# Shaping a nanobody against a bacterial DUF4397 domain-containing protein

Target sequence, possibly one domain of the full protein: MAAGAASARNTTAFAAETKIVSLYATVPVFVKFGDSTVTAASTDHYFPAGLYYDIAIGGDQAGHYTHLAVLRSGTTSGDVYLSEKE

Starting nanobody (VHH): QWQLVESGGGLVQAGGSLRLSCTASGFDFSLISMGWYRQTAGNEREWVALIYSNGNPYYADSVKGRFTISRDNAKNTVYLQMNSLKPEDTAVYYCTAEDMSSSRPYRKYWGQGTPVTVSS

In silico complex, binder last:
């Protein structure tokens, strides 16, 4: 998904069975988990370029994030790659 | 029950130094990332520094080379050493903890803030 000047998020919600999202960014980004309305801002988590990291997104009973929003932290646009894991 | 307690803020002249501390309780400190944000009057909070549980630090461009984030896992404490302070560093500084262990759902926690004033 695009990491640009405006906040972007995955179009399709994470699957109900997904427990972990693997994250990789080609440029530094701010990221925020949430629902289908989530937006990222410079107050959110800083995620560096080149880091492969697994983040738990919740489970059946404890709530479950469905979307990740990203916003580039600098002036260079790039991409964020997501993989869903059980 | 969790708690984040910041300390070390105060008044300092430009060019001076301060060391902020944040003690975390109610977390498995070895599994959390720790960070600092700041808020100037009339503005939104901005990211300053982050240190992952493995000790890898990251900094906002505006503070690189002047600020150093470090952690002491034995004391459940994160530090922000602020050198060569400028008036634009005047803000309330907030400690953050983020559960990024992959064994528990991601969550971010905020301290109450410690004010820093840098006089010209």
């Amino acid at each position: 998904m695009a990491a640009g000047a405006a906040s972007a998020r995955n179009t399709t919600a994470f699957a109900a069975e997904t427990k972990i999202v693997s994250l990789y960014a080609t440029v530094p980004v701010f990221v925020k988990f949430g629902d289908s309305t989530v937006t990222a801002a410079s107050t959110d988590h800083y995620f560096p370029a080149g880091l492969y990291y697994d983040i738990a997104i919740g489970g059946d009973q404890a709530g479950h994030y469905t979307h990740l929003a990203v916003l580039r932290s600098g002036t260079t646009s790039g991409d964020v790659y997501l993989s869903e894991k059980e | 029950q969790w708690q984040l307690v910041e300390s070390g803020g105060g008044l300092v002249q430009a060019g001076g130094s301060l060391r902020l501390s944040c003690t975390a309780s109610g977390f498995d400190f070895s599994l959390i990332s720790m960070g600092w944000y700041r808020q100037t009057a009339g503005n939104e909070r901005e990211w300053v520094a982050l240190i992952y549980s493995n000790g890898n630090p990251y900094y906002a461009d505006s503070v690189k080379g002047r600020f150093t984030i470090s952690r002491d896992n034995a004391k459940n404490t994160v530090y922000l050493q602020m050198n060569s302070l400028k008036p634009e560093d005047t803000a309330v500084y907030y400690c953050t903890a983020e559960d990024m262990s992959s064994s528990r759902p991601y969550r971010k926690y905020w301290g109450q803030g410690t004010p820093v004033t840098v006089s010209s």

The site centres on the target strand carrying His45, Tyr46 and Phe47, flanked by the loop residues Thr43, Asp44, Pro48 and Leu51. Other target strands contribute Phe30, Val31, Phe33, Tyr53, Ile55 and Ala56, and loops add Ile57, Gly58 and Tyr65.

The binder meets this surface with its framework and its CDR2 and CDR3 loops. Residues are numbered sequentially along each chain, not by an antibody scheme. All structures and outcomes here are computed predictions of interface quality, with no experiment behind them. Each candidate is made from the running best, initially the starting design, and compared with it.

## Ser102Arg and Tyr106Phe

What happens when CDR3 gains an arginine and loses a tyrosine hydroxyl?

Prediction: The candidate scores below the starting design. Binder Tyr106 lies against target Phe33 and Ile55 while its backbone hydrogen-bonds to Ala56 and Tyr65. Phenylalanine adds target Val31 and His45 but loses those bonds, and binder Met100 loses its backbone bond to target Tyr53. The extra packing, including Arg102 against target Ala56, apparently fails to compensate.

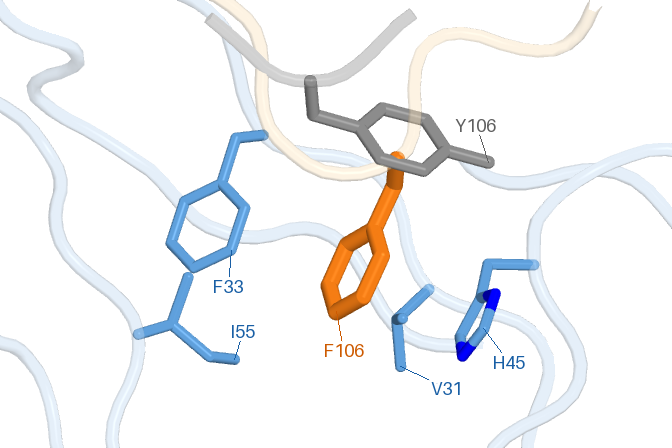
Tyr106Phe, with the old binder laid onto the new pose, shows the old side chain in gray, the new in orange, and target Val31, Phe33, His45 and Ile55 in blue. In every panel, a dashed line is a polar contact in that particular model; the text counts only contacts that most of the models share.

## Met100Leu, Tyr106Phe and Lys108Asn

How does the same phenylalanine fare alongside leucine at 100 and asparagine at 108?

Prediction: This combination scores below the running best. Phe106 keeps the backbone bonds this time, but Leu100 lacks methionine's contact with target His45 and its backbone bond to Tyr53, a plausible cost. Binder position 108 only grazes the target, before and after.

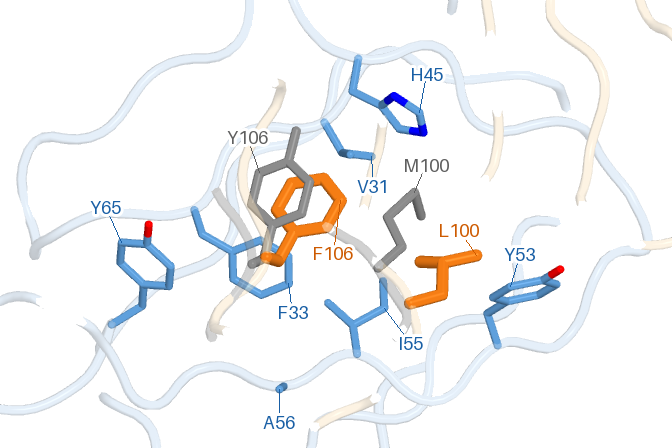
Tyr106Phe and Met100Leu appear with target Phe33, His45, Tyr53 and Ile55.

## Tyr58Arg, Ser102Phe and Arg104Tyr

What comes of removing a ring from CDR2 and adding rings to CDR3?

Prediction: The result scores below the running best. The pose shifts, and Tyr104 engages target Phe33, Ile55, Ala56 and Tyr65, where arginine only brushed Ala56. Arg58 keeps tyrosine's partners, and Phe102 finds no steady one. The cost may lie elsewhere: binder Tyr37 and Tyr52 lose their hydrogen bonds to target Asp44 and His45, respectively.

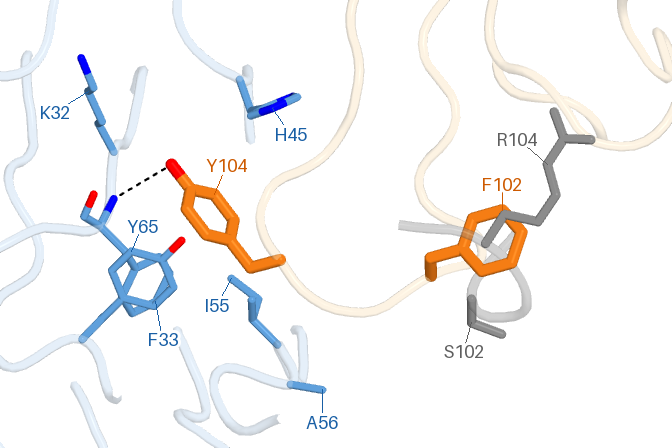
Arg104Tyr and Ser102Phe are shown near target Phe33, Ile55, Ala56 and Tyr65, with the old binder laid onto the new pose.

## Glu98Asp, Ser102Ala and Tyr106Arg

How does CDR3 respond to a shorter acid, an alanine and a charge at 106?

Prediction: It scores far below the running best, and the binder cannot be placed reliably. Arginine may be a poor match for the nonpolar target Phe33 and Ile55, but no dependable new contacts exist to confirm this.

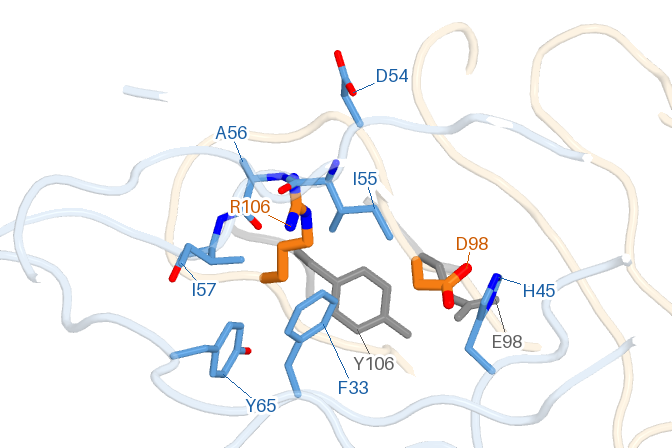
Tyr106Arg and Glu98Asp are laid onto the earlier pose beside target Phe33, His45 and Ile55.

## Tyr52Val and Arg104Val

Can valines stand in for these larger side chains?

Prediction: The pair scores far below the running best, with no trustworthy binding arrangement. Binder Tyr52 hydrogen-bonds to target His45 and rests against Pro48, Leu51 and Tyr53, whereas binder Arg104 hardly reaches the target. Valine has neither tyrosine's reach nor its hydroxyl, making position 52 the likelier cause.

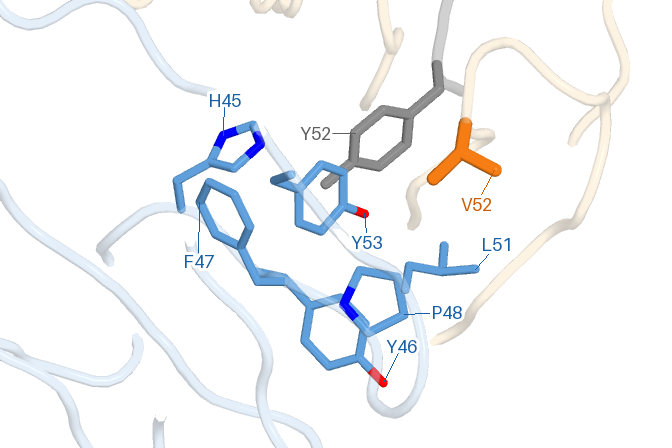
Tyr52Val is shown among target His45, Pro48, Leu51 and Tyr53.

## Glu98Thr and Tyr106Met

What do a small polar residue at 98 and a flexible nonpolar one at 106 do?

Prediction: This candidate scores above the starting design and becomes the running best, so both mutations carry forward. Thr98 keeps glutamate's hydrogen bond to target His45 without the charge. Met106 preserves tyrosine's packing and backbone bonds and also reaches target His45, while binder Pro105 gains target Ile57 and Tyr65. A flexible chain may help the loop settle, though neither mutation is tested alone.

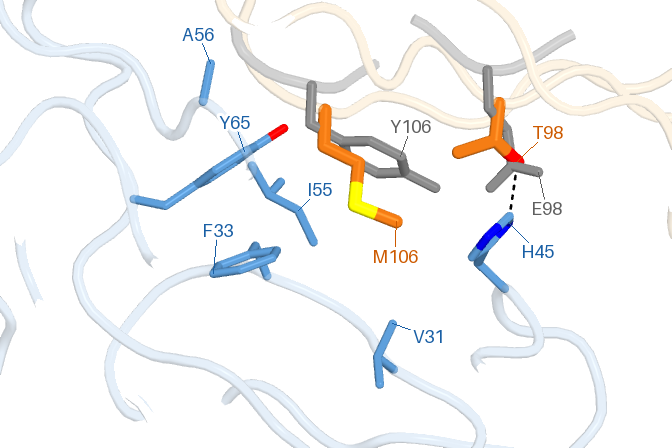
Tyr106Met and Glu98Thr appear with target Phe33, His45, Ile55, Ala56 and Tyr65.

## Ser53Phe and Thr98Val

What follows when small hydroxyl-bearing residues become nonpolar?

Prediction: The design scores far below the running best. Valine is close to threonine in shape and still touches target His45, but its side chain cannot hydrogen-bond. Binder Phe53 leans on target Tyr53, which serine only skimmed, while binder Tyr52 loses that contact and Met100 leaves target His45 and Ile55. Either the missing bond or the added bulk could be responsible.

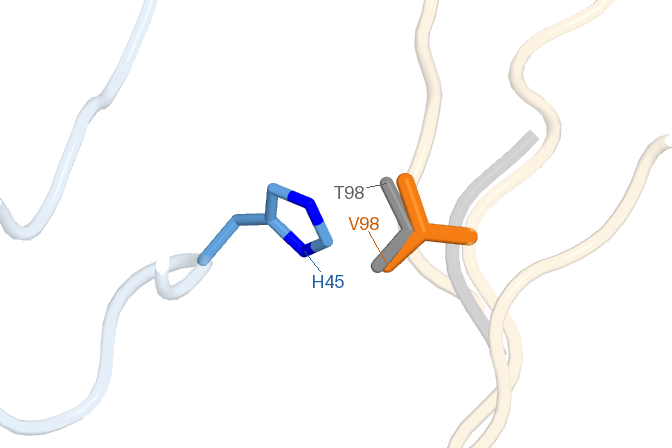
Thr98Val is shown beside target His45.

## Pro57Thr, Thr98Asp and Met106Phe

How do aspartate at 98 and phenylalanine at 106 fare with a CDR2 proline replaced?

Prediction: Together they score below the running best. Binder positions 98 and 106 keep their contacts, and 57 has no steady contact either way. Binder Tyr52 loses a hydrogen bond to the target Tyr46 backbone, and Pro105 leaves target Tyr65, so the cost may be indirect.

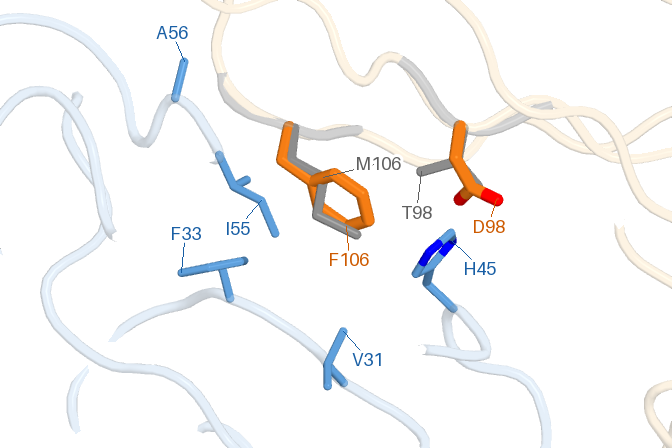
Met106Phe and Thr98Asp are drawn with target Phe33, His45, Ile55 and Ala56.

## Met100Phe and Met106Phe

What if both CDR3 methionines become aromatic?

Prediction: The candidate scores far below the running best. Phe100 loses target Ile55 and the backbone bond to Tyr53. Phe106 gains target Val31 but gives up the backbone bonds to Ala56 and Tyr65. Despite added contacts from binder Tyr37 and Pro105, the rings together seem to displace the loop's main chain.

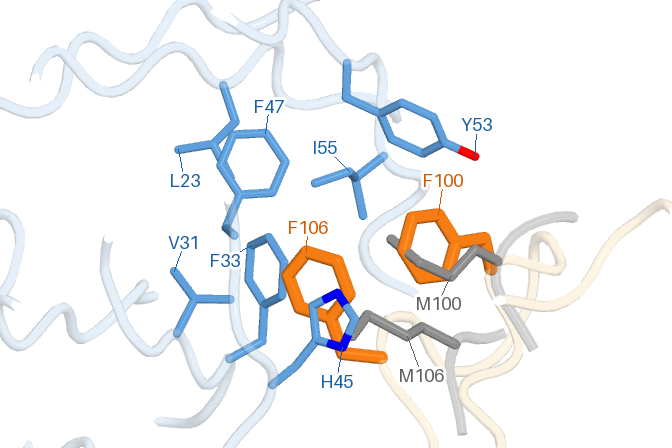
Met106Phe and Met100Phe appear near target Phe33, His45, Tyr53 and Ile55, with the old binder laid onto the new pose.

## Ser33Ala, Leu50Asn and Tyr58Phe

What is the effect of an amide at 50 and no hydroxyls at 33 and 58?

Prediction: The trio scores above the running best and is carried forward. Leu50 only packs against target His45 and Tyr46, whereas Asn50 keeps the Tyr46 contact and hydrogen-bonds to that residue's backbone. Phe58 retains target Tyr46 and Pro48 and adds Leu51. Binder Tyr52 lets go of target Leu51, and Met100 of target His45, while binder position 33 stays marginal. The new bond is a plausible contributor, but it is not isolated.

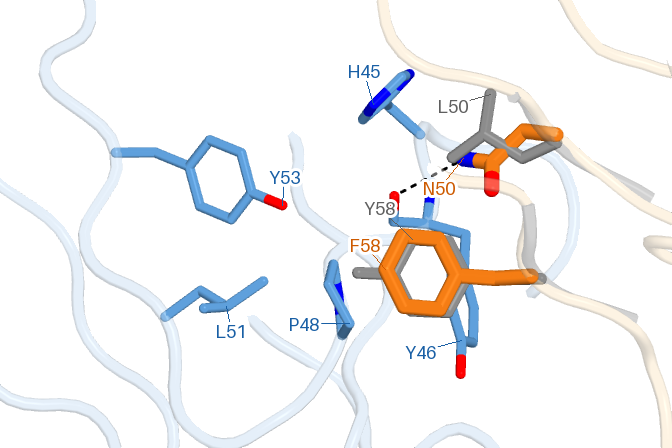
Tyr58Phe and Leu50Asn are shown with target His45, Tyr46, Pro48 and Leu51.

## Tyr52Phe and Thr98Glu

What happens when position 52 loses its hydroxyl and glutamate returns to 98?

Prediction: This pairing scores far below the running best. Phe52 still lies against target Pro48 and Tyr53 but lacks tyrosine's hydrogen bonds to His45 and the Tyr46 backbone. The bonds from binder Asn50 to target Tyr46 and from Met106 to target Ala56 also disappear. Glu98 keeps threonine's contacts, so suspicion falls mainly on the missing tyrosine hydroxyl.

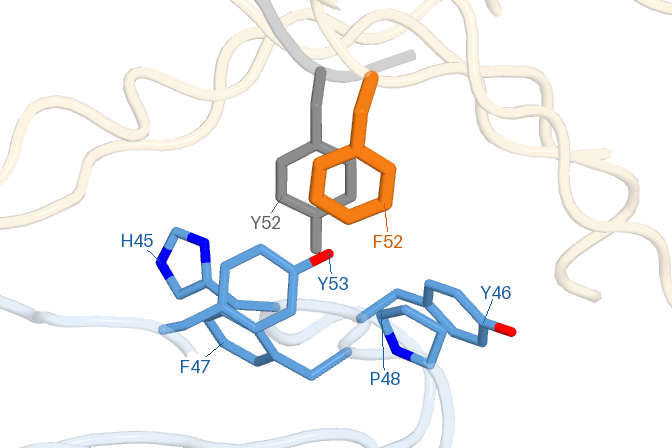
Tyr52Phe appears among target His45, Tyr46, Pro48 and Tyr53.

## Asn50Leu, Tyr52Met and Ser102Arg

How does a less polar CDR2 combine with arginine at 102?

Prediction: It scores below the running best. Leu50 touches target Tyr46 and Pro48, and Met52 only target Tyr53, with the hydrogen bonds of both positions gone. Arg102 forms a salt bridge with target Asp54, which does not appear to repay that loss.

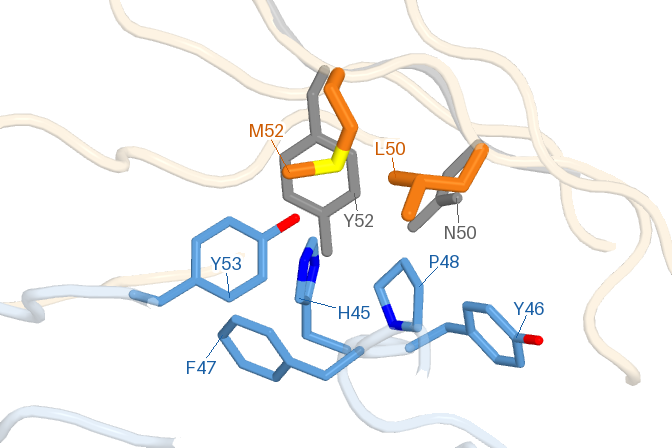
Tyr52Met and Asn50Leu are drawn with target His45, Tyr46, Pro48 and Tyr53.

## Asn50Gln, Tyr52Leu and Thr98His

Can a longer amide, a leucine and a histidine serve at these positions?

Prediction: The set scores far below the running best, and its placement on the target is uncertain. Each replaced residue hydrogen-bonds to target His45 or Tyr46, so disruption of that network is a reasonable guess.

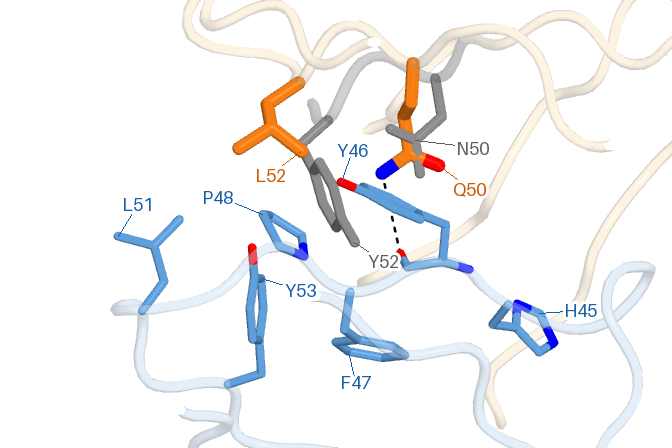
Tyr52Leu and Asn50Gln are shown near target His45, Tyr46, Pro48 and Tyr53.

## Asn50Phe and Phe58Val

What if the phenyl ring moves from position 58 to position 50?

Prediction: The candidate scores far below the running best, and no convincing complex emerges. Phenylalanine cannot supply asparagine's bond to the target Tyr46 backbone, and valine is probably too short to cover target Tyr46, Pro48 and Leu51.

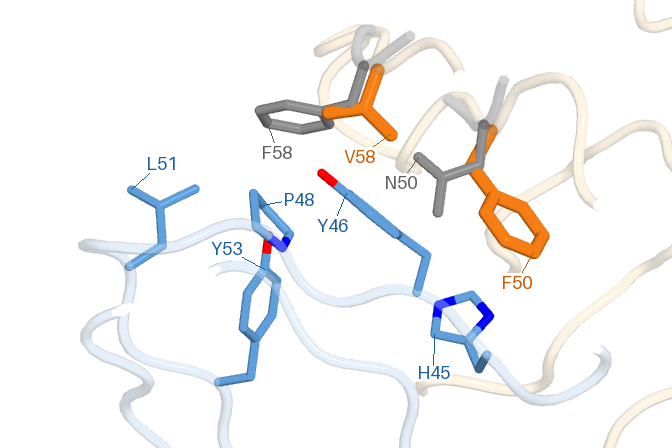
Phe58Val and Asn50Phe appear with target Tyr46, Pro48 and Leu51.

## Tyr52Trp, Phe58Tyr and Met106Phe

How does the site receive larger aromatic side chains?

Prediction: They score far below the running best. Trp52 spreads onto target Phe47 and Leu51 but loses the bonds to His45 and Tyr46. Phe106 reaches target Leu23 and Val31 but loses the backbone bonds to Ala56 and Tyr65, and Tyr58 drops target Leu51. Broader packing seems a poor exchange for these hydrogen bonds.

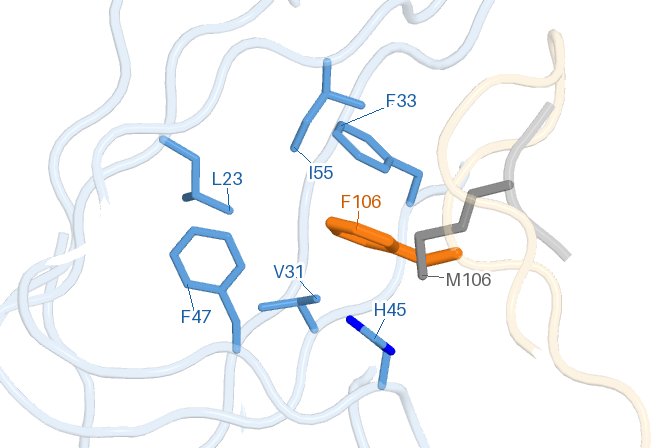
Met106Phe is shown near target Leu23, Val31, Phe33 and Ile55, with the old binder laid onto the new pose.

## Phe58Tyr and Ser102Arg

What do a restored hydroxyl at 58 and a positive charge at 102 bring?

Prediction: This candidate scores about level with the running best, which stays in place. Tyr58 loses target Leu51, while Arg102 makes a salt bridge to target Asp54 that serine cannot. The effects may cancel, or both may be small.

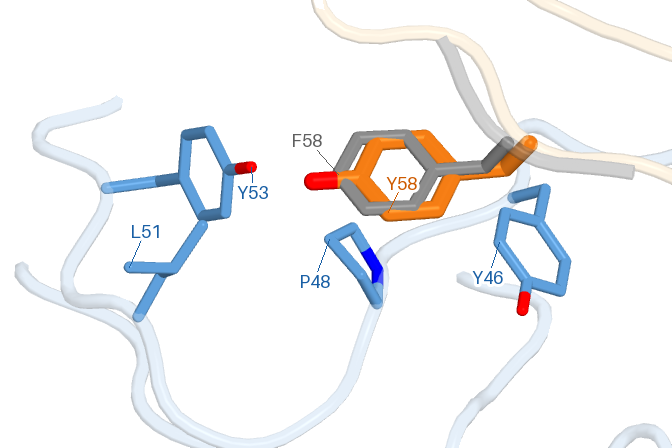
Phe58Tyr is drawn with target Tyr46, Pro48, Leu51 and Tyr53.

## Arg104Lys and Lys108Arg

Does it matter which basic residue sits where in CDR3?

Prediction: The swap scores below the running best. Binder position 104 remains at the fringe. Lys108 hydrogen-bonds to the backbones of target Thr43 and Asp44; arginine keeps the Thr43 bond, trades the other for a salt bridge with Asp44 and touches His45. Lysine may fit this loop better, but the contacts do not clearly explain the drop.

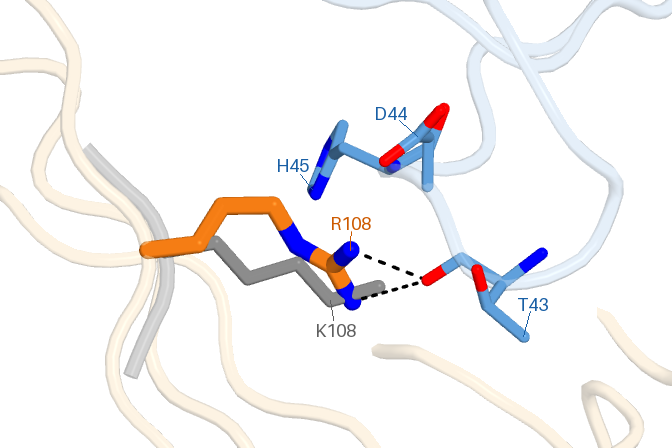
Lys108Arg appears beside target Thr43, Asp44 and His45.

## Met100Val, Pro105Phe and Lys108Asn

What results from replacing the CDR3 proline and shortening the side chains at 100 and 108?

Prediction: The design scores below the running best and adopts a different pose. Pro105 rests on target Ile57, Gly58 and Tyr65, whereas phenylalanine merely grazes His45. Binder position 100 moves from target Phe47 to Pro48 and Tyr53, and position 108 trades its hydrogen bonds for contact with target Tyr46. Proline's rigidity may help hold the loop in place.

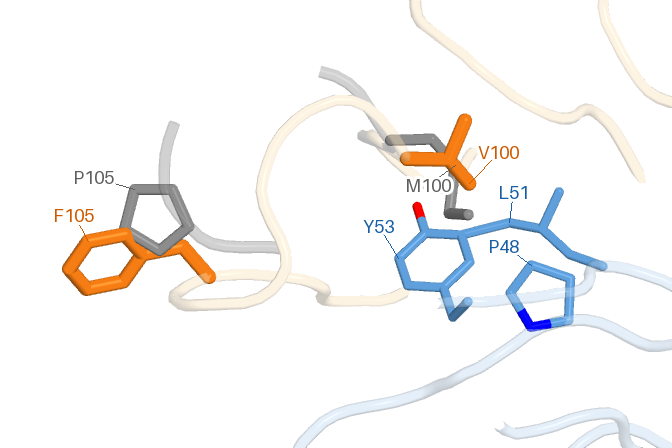
Pro105Phe and Met100Val are shown with target Pro48, Leu51 and Tyr53, with the old binder laid onto the new pose.

## Ser33Ala, Leu50Asn, Tyr58Phe, Glu98Thr and Tyr106Met together

The overall best design carries these mutations. It scores far above the start, and its interface is predicted with confidence.

Final sequence: QWQLVESGGGLVQAGGSLRLSCTASGFDFSLIAMGWYRQTAGNEREWVANIYSNGNPFYADSVKGRFTISRDNAKNTVYLQMNSLKPEDTAVYYCTATDMSSSRPMRKYWGQGTPVTVSS

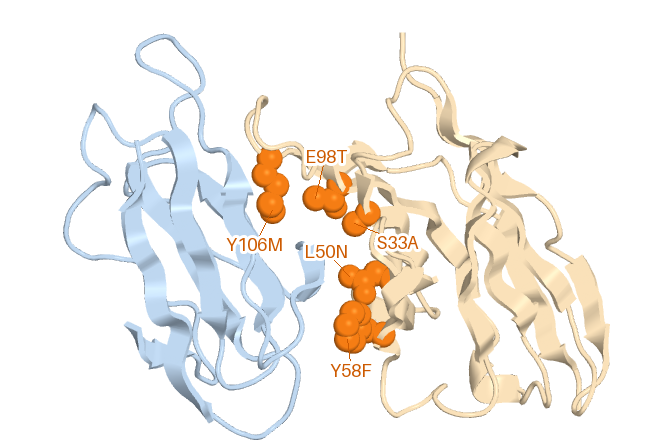
The whole final complex shows the target in pale blue and the binder in pale orange, with side chains that differ from the start as orange spheres.

## What this target wants from a binder

The predictions favor neutral hydrogen-bonding partners for target His45 and the Tyr46 backbone: asparagine at binder position 50, tyrosine at 52 and threonine at 98. Every candidate that replaces Tyr52 scores lower, although each also carries other mutations.

Around this polar centre, they favor nonpolar packing. Binder Trp47 covers target Phe30 and Tyr46, and a ring at 58 covers target Tyr46 and Pro48. Flexible Met106 fits against target Phe33, His45, Phe47 and Ile55 while its backbone bonds to Ala56 and Tyr65. Nearby, binder Met100 meets target Phe47, and Pro105 meets target Ile57, Gly58 and Tyr65. Binder Tyr37, Lys108 and Trp110 hold the target loop at Thr43 and Asp44.

The predictions disfavor combinations that put phenylalanine or arginine at 106, remove hydrogen bonding at 50, 52 or 98, or add bulk at the expense of backbone bonds. No candidate with a new salt bridge scores above its running best, so preserving the central hydrogen bonds looks more promising than adding charge pairs at the rim.